The binder covers a mostly helical patch of the bacterial osmotically inducible protein OsmC, where nonpolar side chains lie among polar and charged ones.

Target sequence: MVEIDIRYEGGLHTGARHGPSAATLETDAPRDNEGRGEAFSPTDLLATALGSCMLTVMGIVARRHEWPLEGATAHVEKHMVADPVRRVGRLVVRFEMPSGISEEARKVLERTAHTCPVKESLHPDTRVETTFHWSS

Starting nanobody (VHH): EVQLVESGGGLVQAGGSLRLSCAASGFTGYILEDGWYRQAPGKQRVVVASIFAAGFTLYANSVKGRFTISRDNAKNTVYLQMNSLKPEDTAVYYCAREELDDSPTLDSWGQGTQVTVSS

Predicted complex (target, then binder):
Amino acid sequence: MVEIDIRYEGGLHTGARHGPSAATLETDAPRDNEGRGEAFSPTDLLATALGSCMLTVMGIVARRHEWPLEGATAHVEKHMVADPVRRVGRLVVRFEMPSGISEEARKVLERTAHTCPVKESLHPDTRVETTFHWSS
Amino acid sequence: EVQLVESGGGLVQAGGSLRLSCAASGFTGYILEDGWYRQAPGKQRVVVASIFAAGFTLYANSVKGRFTISRDNAKNTVYLQMNSLKPEDTAVYYCAREELDDSPTLDSWGQGTQVTVSS
């Protein structure tokens, strides 16, 4: 169990504190929703959580097998839908993957990314699309 | 408290079969991978077989076609079916589980189960 404390600080801005680590983050509503647009929006955090989660599960597996995943990056695009309700409709994740990883290991890592619990926690109609560019 | 307990080892003649069991308890996180490892005398511990969250498997080349890893979620148990055993399969066999939050550590090994294959 993890506790997180969140405070509304006015101006459609929030501050959050992670109980176990005392780490903090902040959110703004986006400018097109009358917010400051100076920090991640709540749905931007959802998109970020997906990219981070996919990299993290790949990292855990790669560490176990000593596959050199350090330096991998993810680029995430968040696409909203309005019908039938406003939600994140599509998340596009592009990975830049390092060299030194075998074809068999690449298949394992790509499949592992899709098992991440953030993806499993999304609305079932949210489309998750990934591409992987492997350095050779 | 998390715990993995290996069993099912023993002495077997070459060409024989054994089924190893790994009973898991106390794990509450998201399971990414279960694996079987082995350590022969004077050697480093190496991965033998893995089963991942998506259900696909990976095997060391030396055991492909002879060993099968499986998982029974209802019993919280991981198995290694070892067929066509060879003297070079002689080792202590260990299981390990990887979770997303890294709470169970890879450095935490049980006593393992001895497999001895005679010629």

All structures and outcomes here are computed, and none is measured. Numbering runs sequentially along each chain rather than following an antibody scheme. Every substitution is in the binder, and each mutant is compared with the template, the best design so far.

## Mutant 1: Y30S

In CDR1, Y30 rests against target T115 and P117 and hydrogen-bonds to the T115 backbone. Should we expect Y30S to leave binding intact, or change it?

Result: Predicted binding stays intact, and the template is kept. S30 makes no steady contact and binder A53 leaves target T115. New contacts, from binder L32 to target V61 and binder V47 to target H65, may compensate.

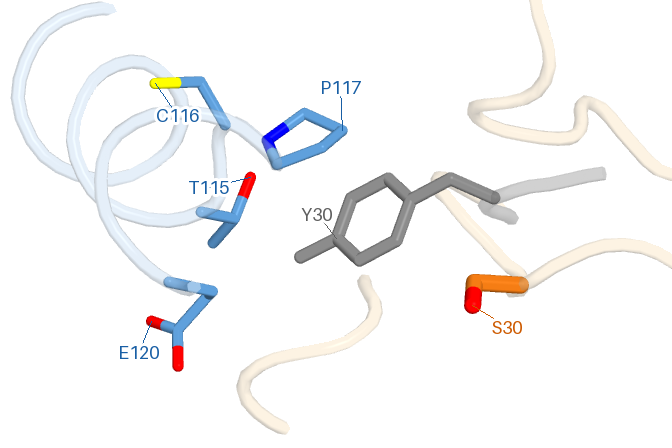
Y30S near target T115 and P117, with the old side chain gray, the new one orange and the target blue. The close-ups each come from a single predicted structure, whose polar contacts are dashed; the text follows the consensus of the predictions, so the two can differ.

## Mutant 2: F52I

F52 in CDR2 lies against target V61 and V108. What happens to affinity with F52I?

Result: Predicted affinity falls. The binder cannot be placed reliably, but branched isoleucine may fit this nonpolar spot less well than a flat ring.

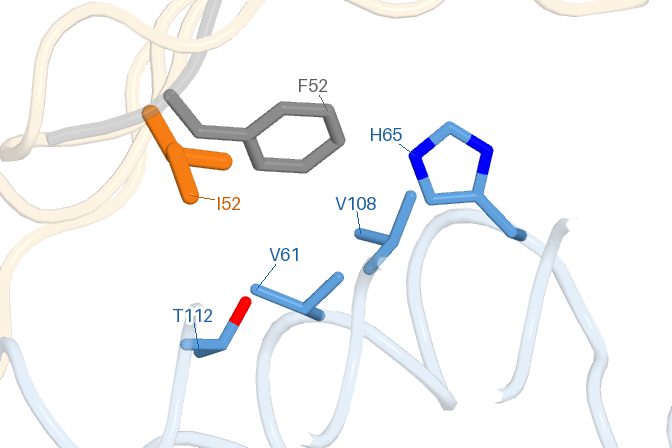
F52I near target V61 and V108.

## Mutant 3: F52Y and E98W

Binder F52 touches target V61 and V108, while E98 in CDR3 touches target I60 and forms salt bridges with R63 and R64. Should F52Y with E98W boost binding?

Result: No, expect a decline. The modelled arrangement is uncertain. A buried hydroxyl, a lost charge or added bulk could each be responsible.

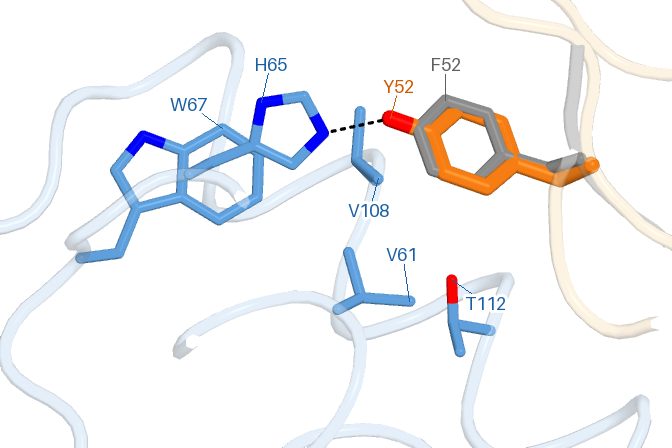
F52Y near target V61, W67 and V108.

## Mutant 4: Y30L

Binder Y30 contacts target T115 and P117. Does Y30L cost any binding?

Result: No, predicted binding holds, and the template stays. L30 touches only target P117, suggesting that tyrosine's hydrogen bond is dispensable in this template.

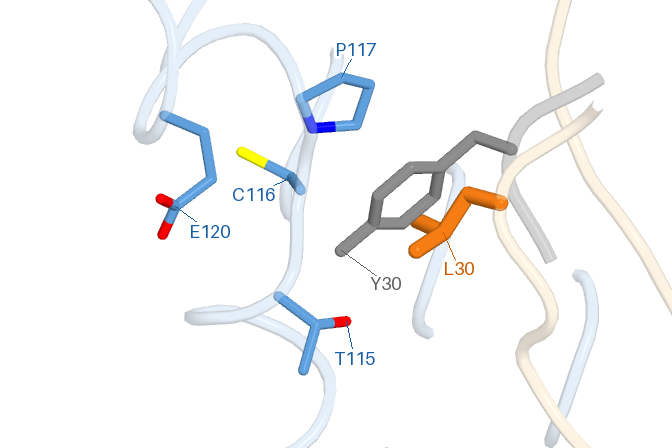
Y30L near target T115 and P117.

## Mutant 5: D102E

D102 in CDR3 has no steady partner on the target. Does D102E change binding or leave it intact?

Result: Computed binding is about the same, and D102 stays. The longer acid also finds no partner, which probably explains why.

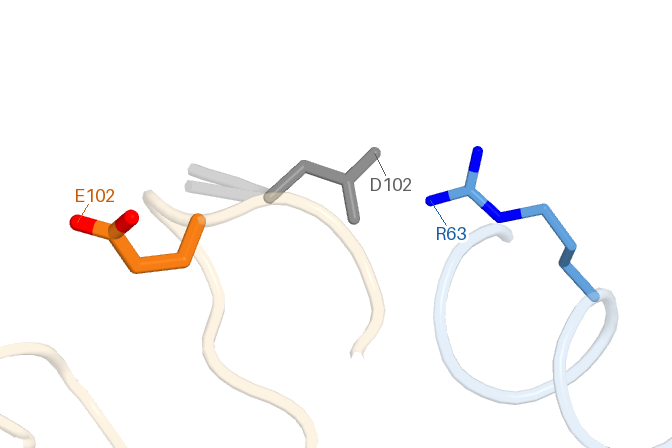
D102E with target R63.

## Mutant 6: L106F

L106 in CDR3 makes no lasting target contact. What does L106F do to affinity?

Result: Predicted affinity holds steady, and L106 stays. The ring does not engage the target either, and a new contact between binder V47 and target H65 brings no evident benefit.

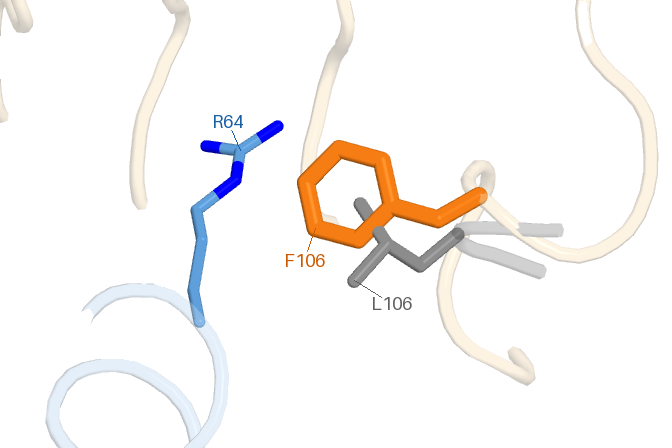
L106F with target R64.

## Mutant 7: E33L

E33 in CDR1 leans on target H65 and hydrogen-bonds to it. Should we expect E33L to boost binding?

Result: No, a decline is predicted. No dependable structure emerges, but leucine cannot form that hydrogen bond, a plausible cause.

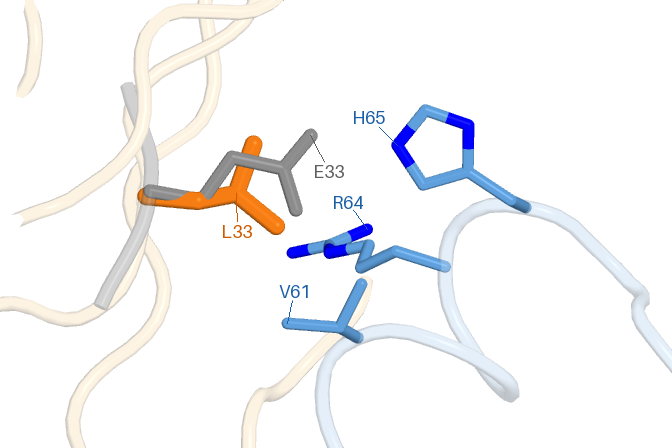
E33L near target V61, R64 and H65.

## Mutant 8: L58R

L58 in CDR2 sits against target W67 and E104. Does L58R cost us anything?

Result: Yes, predicted binding weakens. The new contacts are uncertain. A positive charge may suit the face of target W67 poorly here, despite the acid nearby.

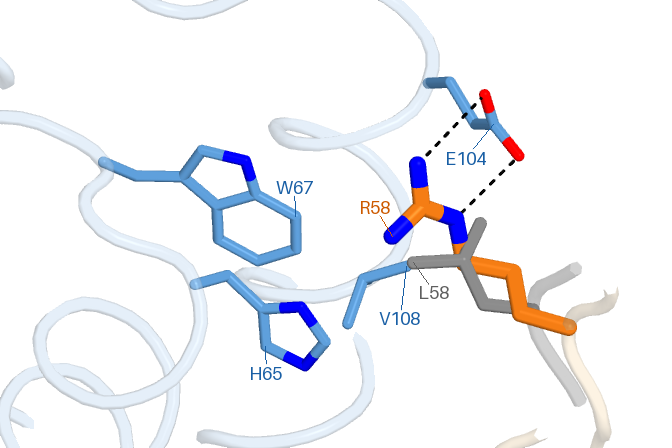
L58R near target W67, E104 and V108.

## Mutant 9: E98D

Binder E98 touches target I60 and pairs with target R63 and R64. Will E98D leave binding intact, or change it?

Result: Predicted binding changes for the better, and this mutant becomes the template. D98 keeps its contacts with target I60 and R64 but gives up the salt bridge to R63. The shorter acid may meet R64 with less strain.

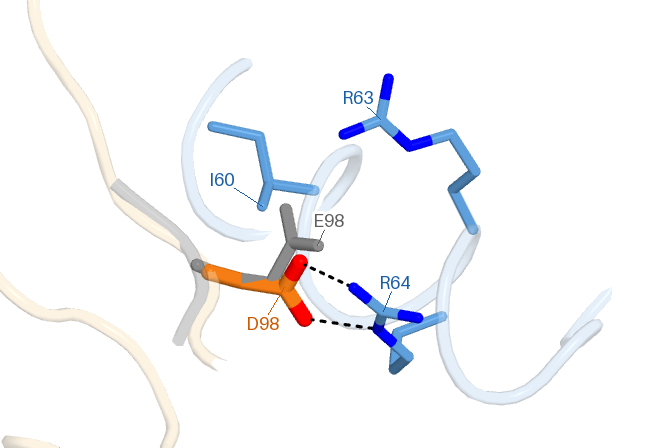
E98D near target I60, R63 and R64.

## Mutant 10: L58Y and L100F

In this template, L58 touches target W67, E104 and V108, and L100 in CDR3 touches target T56, V57, I60 and P117. What happens to affinity with L58Y and L100F?

Result: Predicted affinity rises sharply, and both are carried forward. The rings keep the old partners, while Y58 adds target H65 and F100 adds target C53. Binder V47 also meets target H65, and binder D98 loses packing against target R64 but keeps the salt bridge. The larger rings probably cover the surface more fully, though their contributions cannot be separated.

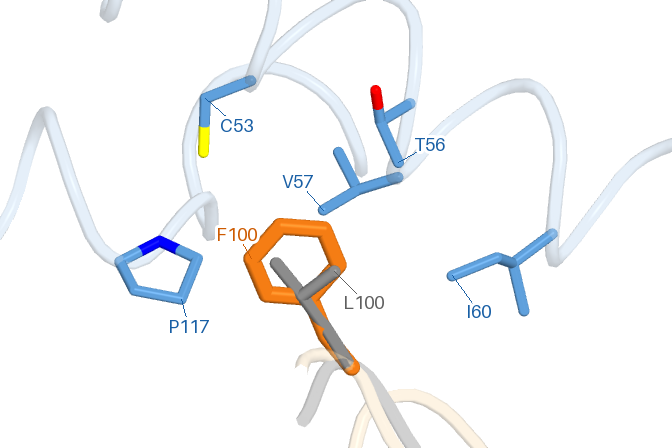
L100F near target C53, T56, V57, I60 and P117.

## Mutant 11: Y30F and S50G

Binder Y30 hydrogen-bonds to target T115, and S50 in CDR2 just grazes target H65. Should Y30F with S50G boost binding?

Result: No, expect a steep decline. F30 touches target T115, C116 and P117 without the hydrogen bond, G50 has no steady contact, and several other contacts shift. The missing hydroxyl at 30, a backbone loosened by glycine, or both may be to blame.

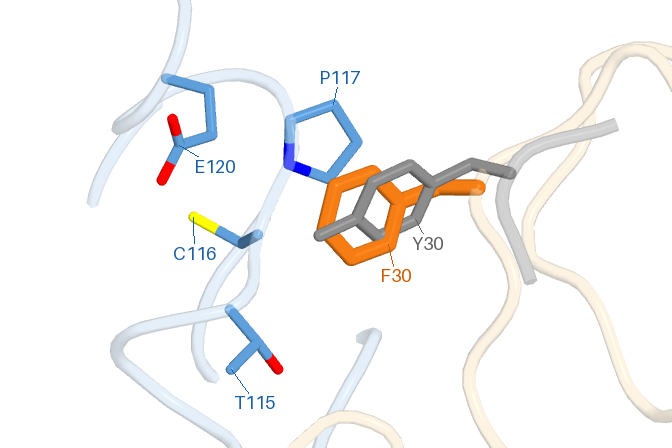
Y30F near target T115, C116 and P117.

## Mutant 12: S50L

Binder S50 only brushes target H65. Does S50L carry a cost?

Result: Yes, a large loss of binding is predicted. L50 presses on target H65, but binder E33 and Y58 lose their packing there, and binder F56 leaves target V108. Leucine seems to crowd out its neighbours.

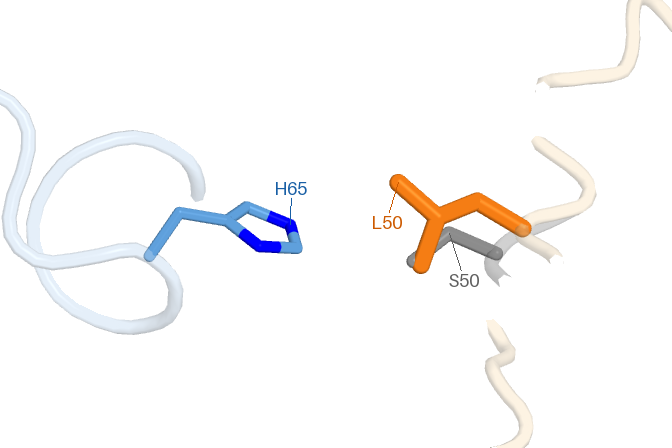
S50L beside target H65.

## Mutant 13: L32I

L32 in CDR1 nestles against target V57 and I60. Should we expect L32I to change binding?

Result: Yes, for the better by prediction, and I32 joins the template. It touches the same residues, so the contacts do not explain the gain. Its different branching may fit more snugly.

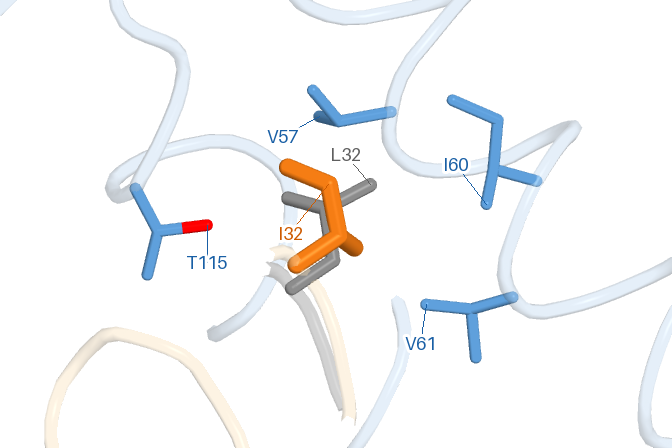
L32I near target V57 and I60.

## Mutant 14: D98Q

Binder D98 touches target I60 and forms a salt bridge with target R64. How does affinity respond to D98Q?

Result: Modelled affinity falls sharply. Q98 touches both residues but is neutral, so the lost salt bridge is the likely cause, perhaps along with the extra length.

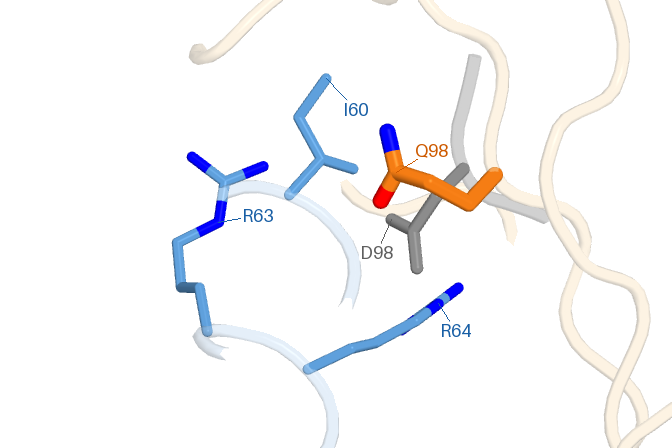
D98Q near target I60, R63 and R64.

## Mutant 15: Y30S and D98E

Binder Y30 contacts target T115 and P117, and binder D98 contacts target I60 and R64. Is a boost likely from Y30S with D98E?

Result: No, expect a large decline. S30 has no steady contact and binder A53 leaves target T115, while E98 pairs with target R63 and R64. Mutant 9 suggests that glutamate accounts for some of the loss, but Y30 may also matter more in this template.

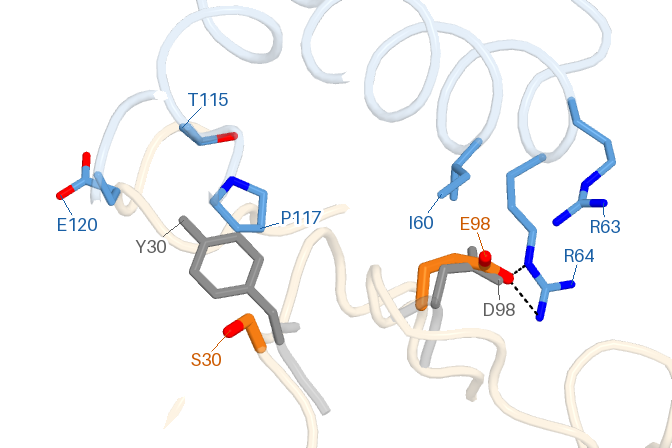
D98E and Y30S with target I60, R63, R64, T115 and P117.

## Mutant 16: A96D

A96 in CDR3 scarcely reaches target R64. Does A96D cost any binding?

Result: Yes, predicted binding drops. D96 gains a salt bridge to target R64, and binder Y37 a hydrogen bond to it, so the contacts do not explain the loss. Burying another acid near binder D98 may cost more than it returns.

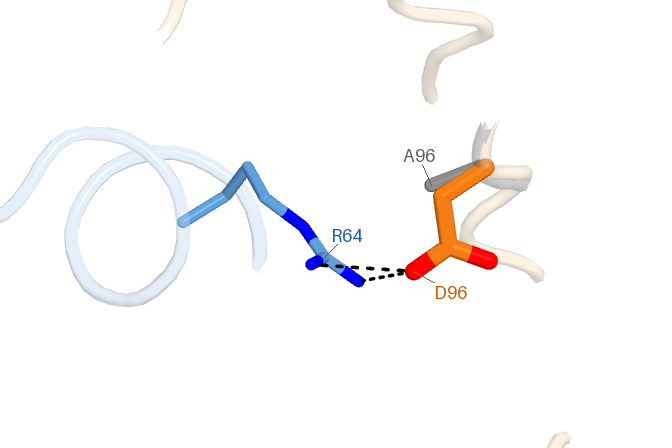
A96D beside target R64.

## Mutant 17: Y30L and F100I

Binder Y30 meets target T115 and P117, while binder F100 spans target C53, T56, V57, I60 and P117. Do Y30L and F100I leave binding intact, or change it?

Result: Predicted binding changes for the worse. Binder L30 and A53 lose target T115, and I100 loses target C53 and V57. Y30L was neutral earlier, which points toward F100I, although the template has since changed.

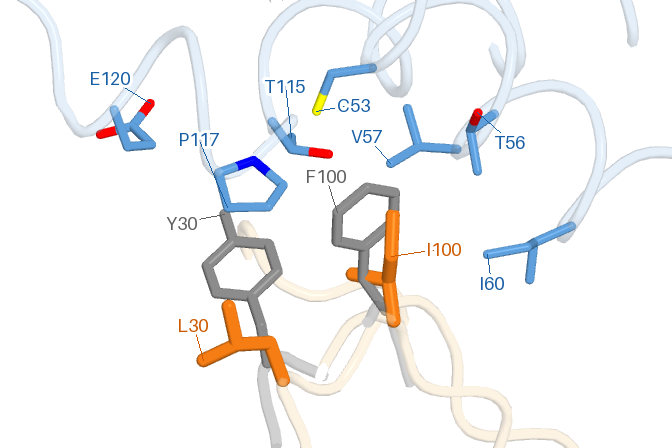
F100I and Y30L with target C53, V57, I60, T115 and P117.

## What this surface favors

The best design is mutant 13, which carries L32I, L58Y, E98D and L100F and is predicted to bind far better than the start.

Final sequence: EVQLVESGGGLVQAGGSLRLSCAASGFTGYIIEDGWYRQAPGKQRVVVASIFAAGFTYYANSVKGRFTISRDNAKNTVYLQMNSLKPEDTAVYYCARDEFDDSPTLDSWGQGTQVTVSS

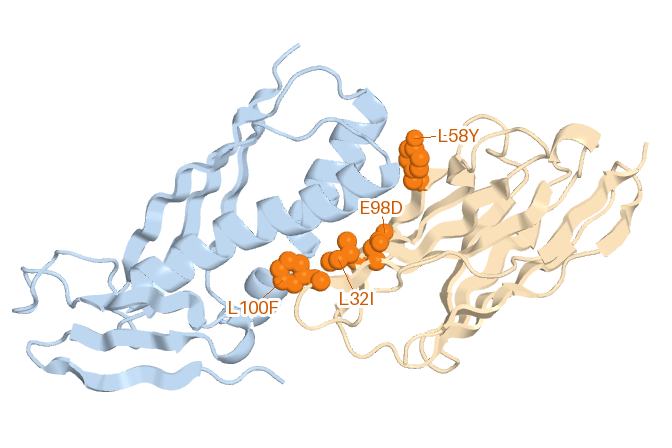
The final complex, with the target pale blue, the binder pale orange and the side chains that differ from the start as orange spheres.

The predictions favor nonpolar and aromatic cover for the target's helices: binder I32 on target V57 and I60, and binder F52 on target V61 and V108. They also favor the pairing of binder Y58, against target H65 and W67, with binder F100, reaching from target C53 to P117.

Among polar contacts, they favor a short acid at binder position 98 facing target R64, and binder E33 hydrogen-bonded to target H65. Binder Y30 is replaceable in the starting design but safer kept, since every later pair that changes it fares worse.

The predictions argue against bulk at binder position 50, arginine at 58, a second acid at 96, and a longer or neutral side chain at 98. Fit appears to matter more here than simply adding contacts.